How can a small helical protein cover an oily surface while satisfying the charged and polar groups scattered across it? That is the problem at this site on a Mycoplasmatota molecular chaperone, shown here as what may be a single domain.

Target sequence: MNIFLDTAGSDLVIILFNDDFKVLDYVHEQGVKQKVELLTQKFDDLMNFHNLSYFDIKSFYINKGPGFFTGVRIALVFARSIALWTNAKMYTTNTFLILKKQISKRLYVLDASGGKKYLLGQKTLLKGNIKNIENSISVDVNNKKTHDINYNLVINSFKNYQDIFTEEKILDITPLYVKKPQIGGLK

Starting minibinder, 66 residues: DEEDEEESEEELKEKLRKIIKVIIEAEEEAEDPGEMDELIEKGLEKLEKEDPEVGRLARKIYESMR

Co-folded model of the target and the binder:
Amino acid sequence: MNIFLDTAGSDLVIILFNDDFKVLDYVHEQGVKQKVELLTQKFDDLMNFHNLSYFDIKSFYINKGPGFFTGVRIALVFARSIALWTNAKMYTTNTFLILKKQISKRLYVLDASGGKKYLLGQKTLLKGNIKNIENSISVDVNNKKTHDINYNLVINSFKNYQDIFTEEKILDITPLYVKKPQIGGLK
Amino acid sequence: DEEDEEESEEELKEKLRKIIKVIIEAEEEAEDPGEMDELIEKGLEKLEKEDPEVGRLARKIYESMR
């Protein structure tokens, strides 16, 4: 059994799936403010409903952002803490790779809070490798319309997303921090 | 085996709770990233004294995502 976690945006998403990417069950909570408490409770409920131990999870699949600062960290801390004890594998994707499966836009725009937006051009998203994609994401203040992930599509067609995930060593995973902290002034 | 995993699952859940408390609660209390890092470091030091194995693990998790 495998778990996908996405807490990078406004929603809480948990998908329980098998090695063929067949969705067995899911949690989707929209507009969640207390994500870590809800994630912990919903994950435990999901395991208990299916009579699964935390040790039965073969792999965790994570959206590492970009997204809200706290949001991207919650899923990673939760999954990594379990995986280090259970020896589960970890796989990562990013928010733009998910959007690529759903919509075609010349410029992809994500909410970055505080009037800021994350931006990525379609050409890089379609042709770049993972490192090029990550290094090409920019952030600035603007009023561009945002694009949001449709998680109903993710849940109902999860097999189509199999190719956007990359295995990483548990302790090598870092959230995609495009937005720099204000304190201390980054040069 | 499965029996050992079930007995240790409760230990895992308790350790998970401690790690989340140290890292995520500091994030909720802090007003800026510098204060957040200071609160997390203090919490890690306390946890390392009280539960060295869990404290070392929490520190590895925190350091890997800084």
């Amino acid at each position: 059994m495998n778990i996908f976690l996405d807490t990078a945006g406004s929603d809480l998403v948990i998908i329980l799936f098998n090695d063929d990417f067949k969705v067995l069950d899911y949690v989707h909570e929209q507009g969640v403010k207390q994500k870590v408490e809800l994630l912990t409770q919903k994950f435990d409920d999901l395991m208990n409903f299916h009579n699964l131990s935390y040790f039965d999870i073969k792999s965790f699949y994570i959206n590492k952002g970009p997204g809200f600062f706290t949001g991207v960290r919650i899923a990673l801390v939760f999954a990594r803490s379990i995986a280090l004890w259970t020896n589960a594998k970890m796989y990562t994707t990013n928010t733009f790779l998910i959007l690529k499966k759903q919509i075609s836009k010349r410029l992809y725009v994500l909410d970055a809070s505080g009037g800021k937006k994350y931006l990525l051009g379609q050409k890089t998203l379609l042709k770049g490798n993972i490192k090029n994609i990550e290094n090409s994401i920019s952030v600035d203040v603007n009023n561009k319309k945002t694009h949001d992930i449709n998680y109903n599509l993710v849940i109902n067609s999860f097999k189509n997303y199999q190719d956007i995930f990359t295995e990483e060593k548990i302790l090598d995973i870092t959230p995609l921090y495009v937005k720099k902290p204000q304190i201390g002034g980054l040069k | 085996d499965e029996e050992d995993e079930e007995e240790s699952e409760e230990e895992l859940k308790e350790k998970l709770r401690k790690i989340i408390k140290v890292i995520i609660e500091a994030e909720e209390e802090a007003e800026d990233p510098g204060e957040m890092d200071e609160l997390i470091e203090k919490g890690l030091e306390k946890l390392e004294k009280e539960d060295p194995e869990v404290g070392r693990l929490a520190r590895k998790i925190y350091e890997s995502m800084r």

All structures and outcomes are computed rather than measured, with each verdict drawn from a comparison of predicted interfaces. Each candidate makes changes to the current lead, the best binder so far, and is judged against it.

Is L12->I/I24->V/E27->Q harmful or helpful? Very harmful, the prediction suggests. In the binder's first helix, L12 nestles among target Y54, F55, I82 and W85, whereas isoleucine, which branches nearer the backbone, misses Y54 and I82. V24 keeps its predecessor's partners. Q27 trades a salt bridge to target R73 for a hydrogen bond and leaves F69 and T70. Either loss could contribute.

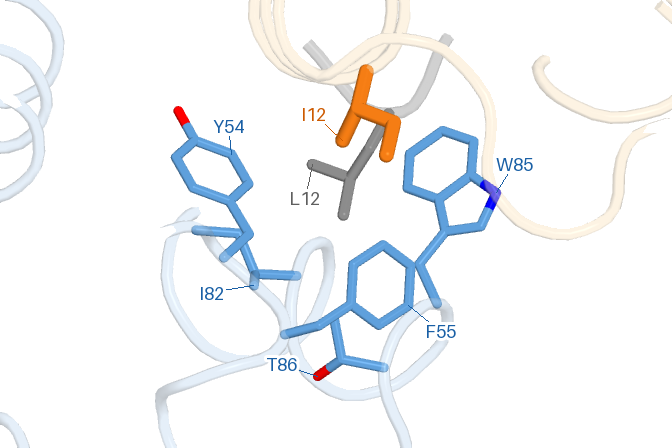
L12->I beside target Y54, F55, I82 and W85, with the old side chain gray, the new one orange and target residues blue. Dashes in these pictures mark polar contacts in a single prediction; some don't hold up in repeat predictions, and the text doesn't count them.

With K13->L/D32->S/S64->D, does the binder become less sticky? Yes, it is predicted to be far less sticky, and it cannot be placed reliably. Leucine cannot reproduce K13's salt bridge to target D44, and aspartate puts a charge where S64, in the third helix, hydrogen-bonds to target R80 beside L171. Both seem likelier causes than the change at loop position 32, which has no lasting contact to lose.

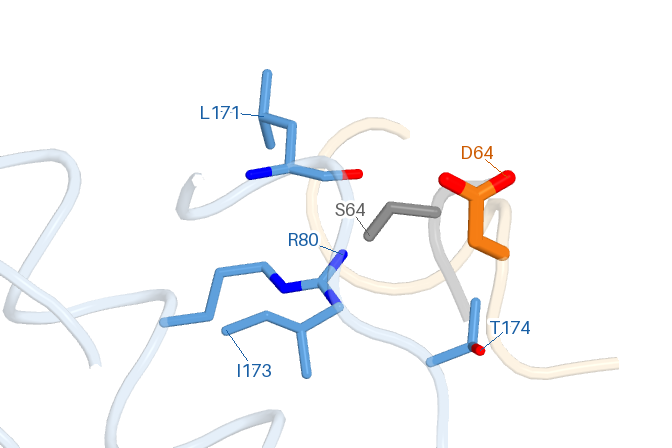
S64->D with target R80, L171, I173 and T174.

Is it true that S8->Y/K13->A/E27->R binds more poorly than the current lead? Yes, predicted binding is much poorer, with no dependable arrangement of the complex. The old contacts offer clues: alanine removes the charge that pairs with target D44, and arginine at 27 would face the similarly positive target R73. Tyrosine also adds bulk where serine only grazes target F55.

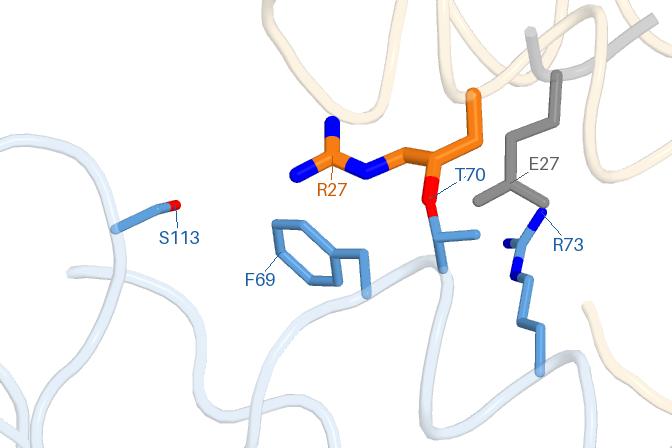
E27->R with target F69, T70 and R73.

How does E5->R/I23->F/Y62->F look for binding? Unremarkable, with predicted binding about unchanged. R5 gains a salt bridge to target D56, F23 spreads across target V36, T70, R73, I74 and V77, and F62 also meets V77. However, binder E27 loses its salt bridge to target R73, while binder I24 and M36 leave target I74 and F69, respectively. Gains and losses may cancel, and the changes are not kept.

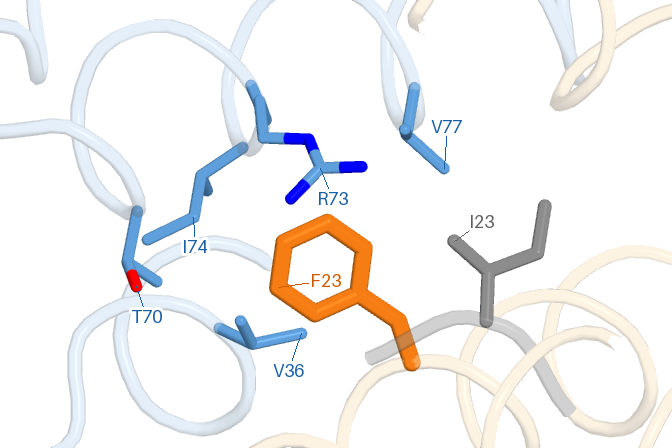
I23->F with target V36, T70, R73, I74 and V77.

After E9->Y/L16->Y/S64->E, does the binder attach better? No, it is expected to attach far less well, and its placement is uncertain. In the current lead, E9 hydrogen-bonds to the backbone of target Y54, L16 rests against target F78 and I82, and S64 bonds to target R80. Every replacement is larger, so crowding is plausible, though no single change can be blamed.

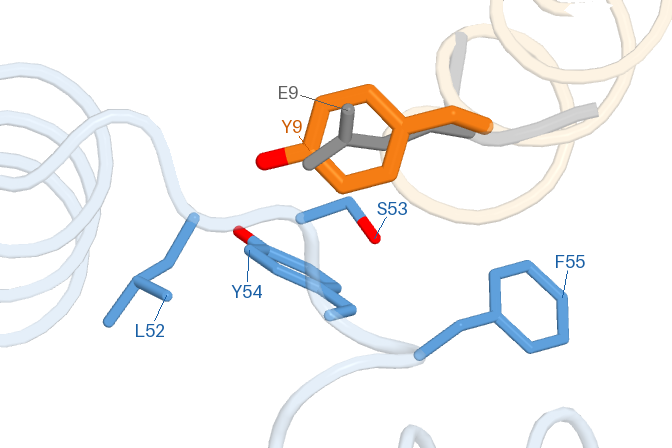
E9->Y with target L52, S53, Y54 and F55.

Is it correct that E5->K/E9->R/D32->E outperforms the current lead? No, it is predicted to underperform by a wide margin. K5 and E32 make no lasting contact. R9 abandons the backbone of target Y54 for a salt bridge to D44 and hydrogen bonds to N48 and the L52 backbone, while binder L12 loses target I82. The new polar links apparently cannot make up for the original fit.

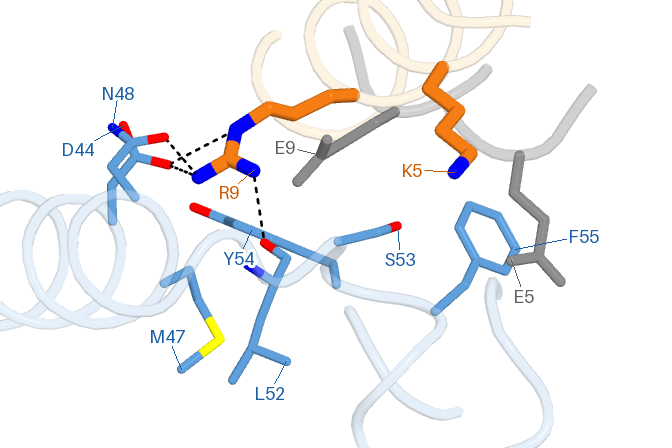
E9->R and E5->K with target D44, N48, L52 and Y54.

Does S8->E/E9->D/M36->I harm or help? It harms predicted binding. E8 settles against target F55, and the shorter D9 keeps the backbone bond to target Y54 but no longer rests against that residue. In the second helix, I36 lacks methionine's contact with target F69. Binder K13 also loses its salt bridge to target D44, so several small losses may add up.

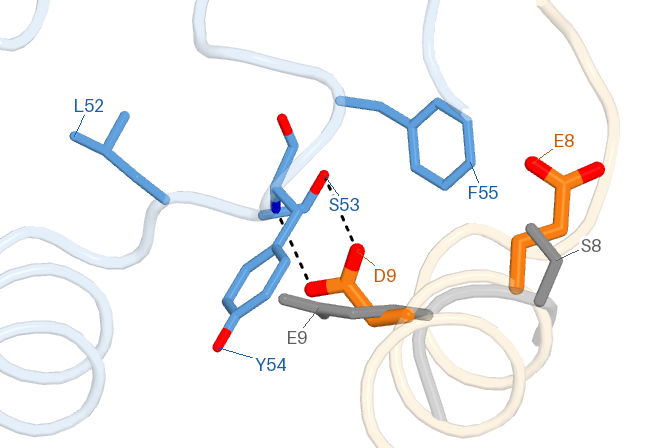
E9->D and S8->E with target S53, Y54 and F55.

Does E9->S/L16->K/E53->F make the binder less sticky? Yes, less sticky as modelled. S9 only brushes target S53, Y54 and F55, and binder K13's salt bridge to target D44 disappears. K16 reaches more neighbors than leucine, but holding a charge against the oily target F78 and I82 is probably costly. F53 simply preserves contact with target W85.

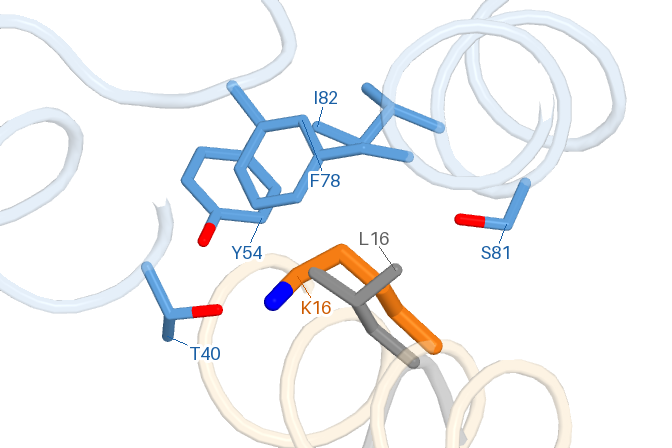
L16->K with target Y54, F78, S81 and I82.

Would a colleague be justified in thinking that E5->R/E9->Q/E31->K binds more poorly? No, it is predicted to bind more strongly, and it becomes the current lead. R5 forms a salt bridge with target D56 where glutamate has no steady partner. Q9 retains glutamate's reach and its bond to the target Y54 backbone, adding a hydrogen bond to S53. K31, in a loop, makes no lasting contact. The new bonds may help, as may the binder's reduced negative charge, but their effects are not separated.

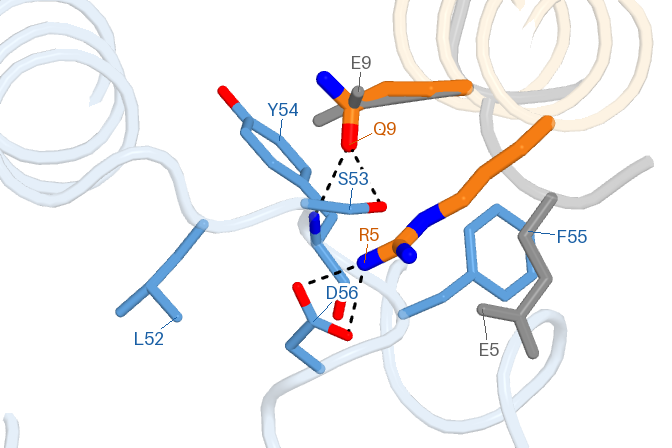
E9->Q and E5->R with target S53, Y54 and D56.

What is the outlook for Q9->D/K60->E/I61->L? Poor, as computed binding deteriorates sharply. D9 keeps glutamine's contacts, which points toward the third helix. There E60 all but leaves target L171, and L61 touches only target R80, where isoleucine also reaches V77, S81 and L84. Binder I24 and M36 lose contacts too, suggesting a disturbance that spreads across the helices.

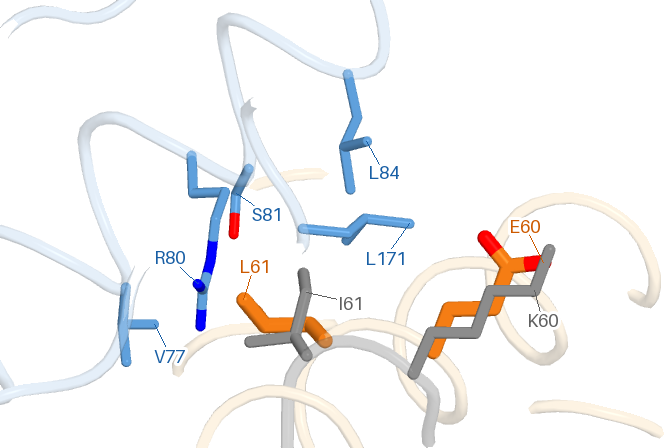
I61->L and K60->E with target V77, R80, S81, L84 and L171.

Does the binder attach better after R5->E/Q9->E/S64->A? No, it is expected to attach about as before, so the current lead stays. Restoring the glutamates replaces the salt bridge to target D56 with neighboring like charges, although E5 hydrogen-bonds to target S53. A64 loses the bond to target R80 but touches L171 and keeps its backbone bond to T174. Neither lost bond seems essential, which cautions against crediting R5 alone for the earlier gain.

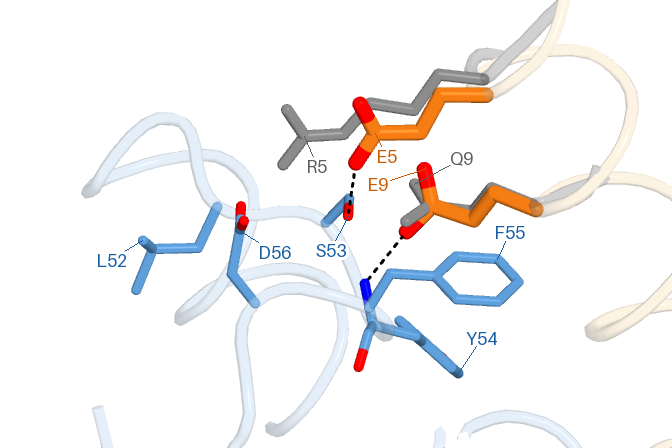
Q9->E and R5->E with target S53, Y54, F55 and D56.

Is it fair to say that Q9->N/L12->E/E27->F outperforms the current lead? No, it falls far short in the prediction. The shorter N9 loses the hydrogen bonds to target S53 and Y54. E12 brings charge to leucine's hydrophobic patch, a likely penalty, and retains only target W85. F27 lies against target T70, R73 and V77 but cannot form a salt bridge. The binder shifts, and its R5 separates from target D56.

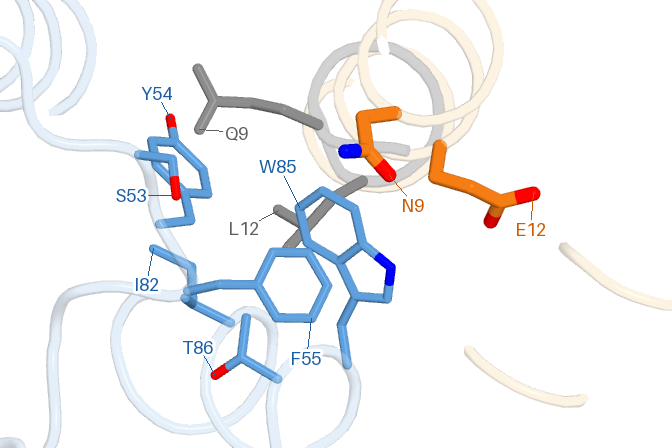
L12->E and Q9->N with target S53, Y54, F55, I82 and W85.

Is L12->V/I24->V/E53->K a help or a hindrance? A large hindrance to predicted binding. V12 loses target Y54 and I82, V24 loses target I74 and V77, and K53 leaves target W85. The binder moves, gaining a salt bridge from its D37 to target R73 but losing the one to D56. The smaller valines plausibly leave the oily surface poorly filled.

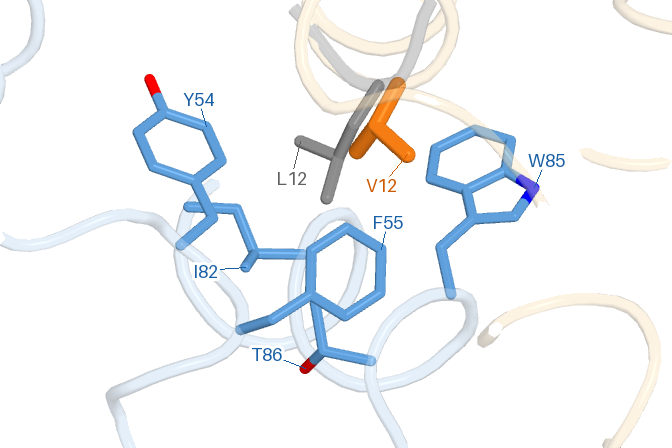
L12->V with target Y54, F55, I82 and W85.

With Q9->I/K15->I/I61->L, is the binder less sticky? Yes, by prediction it is. I9 touches target Y54 and F55, but its side chain cannot hydrogen-bond. I15 retains target W85, while L61 again loses target V77 and L84. Binder S8 gains hydrogen bonds to target W85, which seemingly cannot offset these losses and the broken salt bridge to D56.

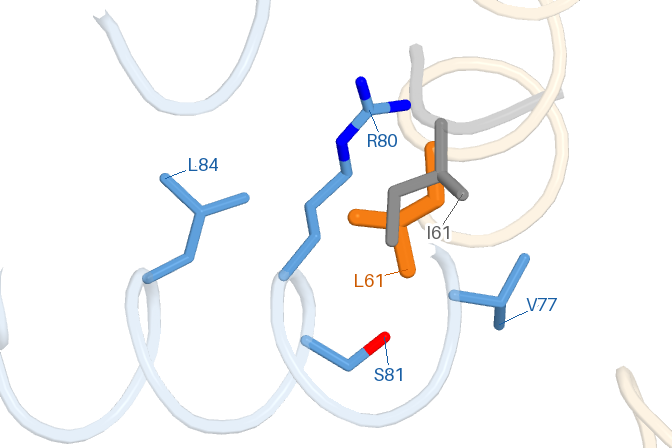
I61->L with target V77, R80, S81 and L84.

Is it true that D1->N/E27->T/I61->N binds more poorly than the current lead? No, it is predicted to bind more strongly, and the changes are kept. N61 gives up target L84 but hydrogen-bonds to R80, S81 and the backbone of V77. T27 exchanges the salt bridge to target R73 for a hydrogen bond and adds contact with F69 and T70. N1 has no steady partner. Satisfying polar groups within an oily surface may explain the gain, though neither N61 nor T27 is tested alone.

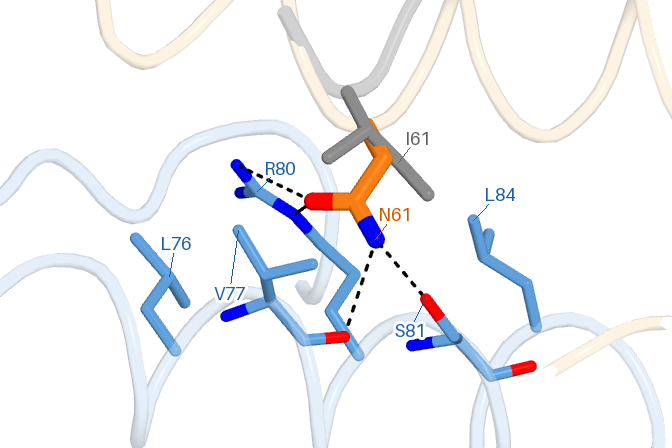
I61->N with target V77, R80, S81 and L84.

The best design overall combines E5->R/E9->Q/E31->K with D1->N/E27->T/I61->N: NEEDREESQEELKEKLRKIIKVIIEATEEAKDPGEMDELIEKGLEKLEKEDPEVGRLARKNYESMR

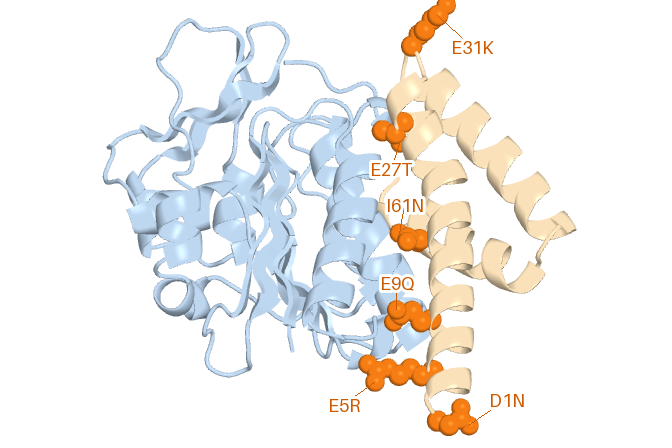
The final complex, with the target pale blue, the binder pale orange and side chains that differ from the start as orange spheres.

What, then, does this target want? Because the changes come in groups, each preference is an inference. The predictions favor a hydrophobic stripe along the binder's first helix: leucine at 12 against target Y54, F55, I82 and W85, leucine at 16 against F78 and I82, and isoleucine at 24 against V36, I74 and V77. Binder L57 and M65 extend this cover from the third helix.

Around that stripe, they favor polar side chains of suitable reach: glutamine or glutamate at 9 for the target Y54 backbone, lysine at 13 for target D44, threonine at 27 beside target R73, and asparagine at 61 for target V77, R80 and S81. Position 64 suits a small serine or alanine, while arginine at 5 appears optional. They disfavor candidates with isoleucine or valine at 12, valine at 24, charge at 12 or 16, bulky residues at 27, leucine at 61 or an acid at 64.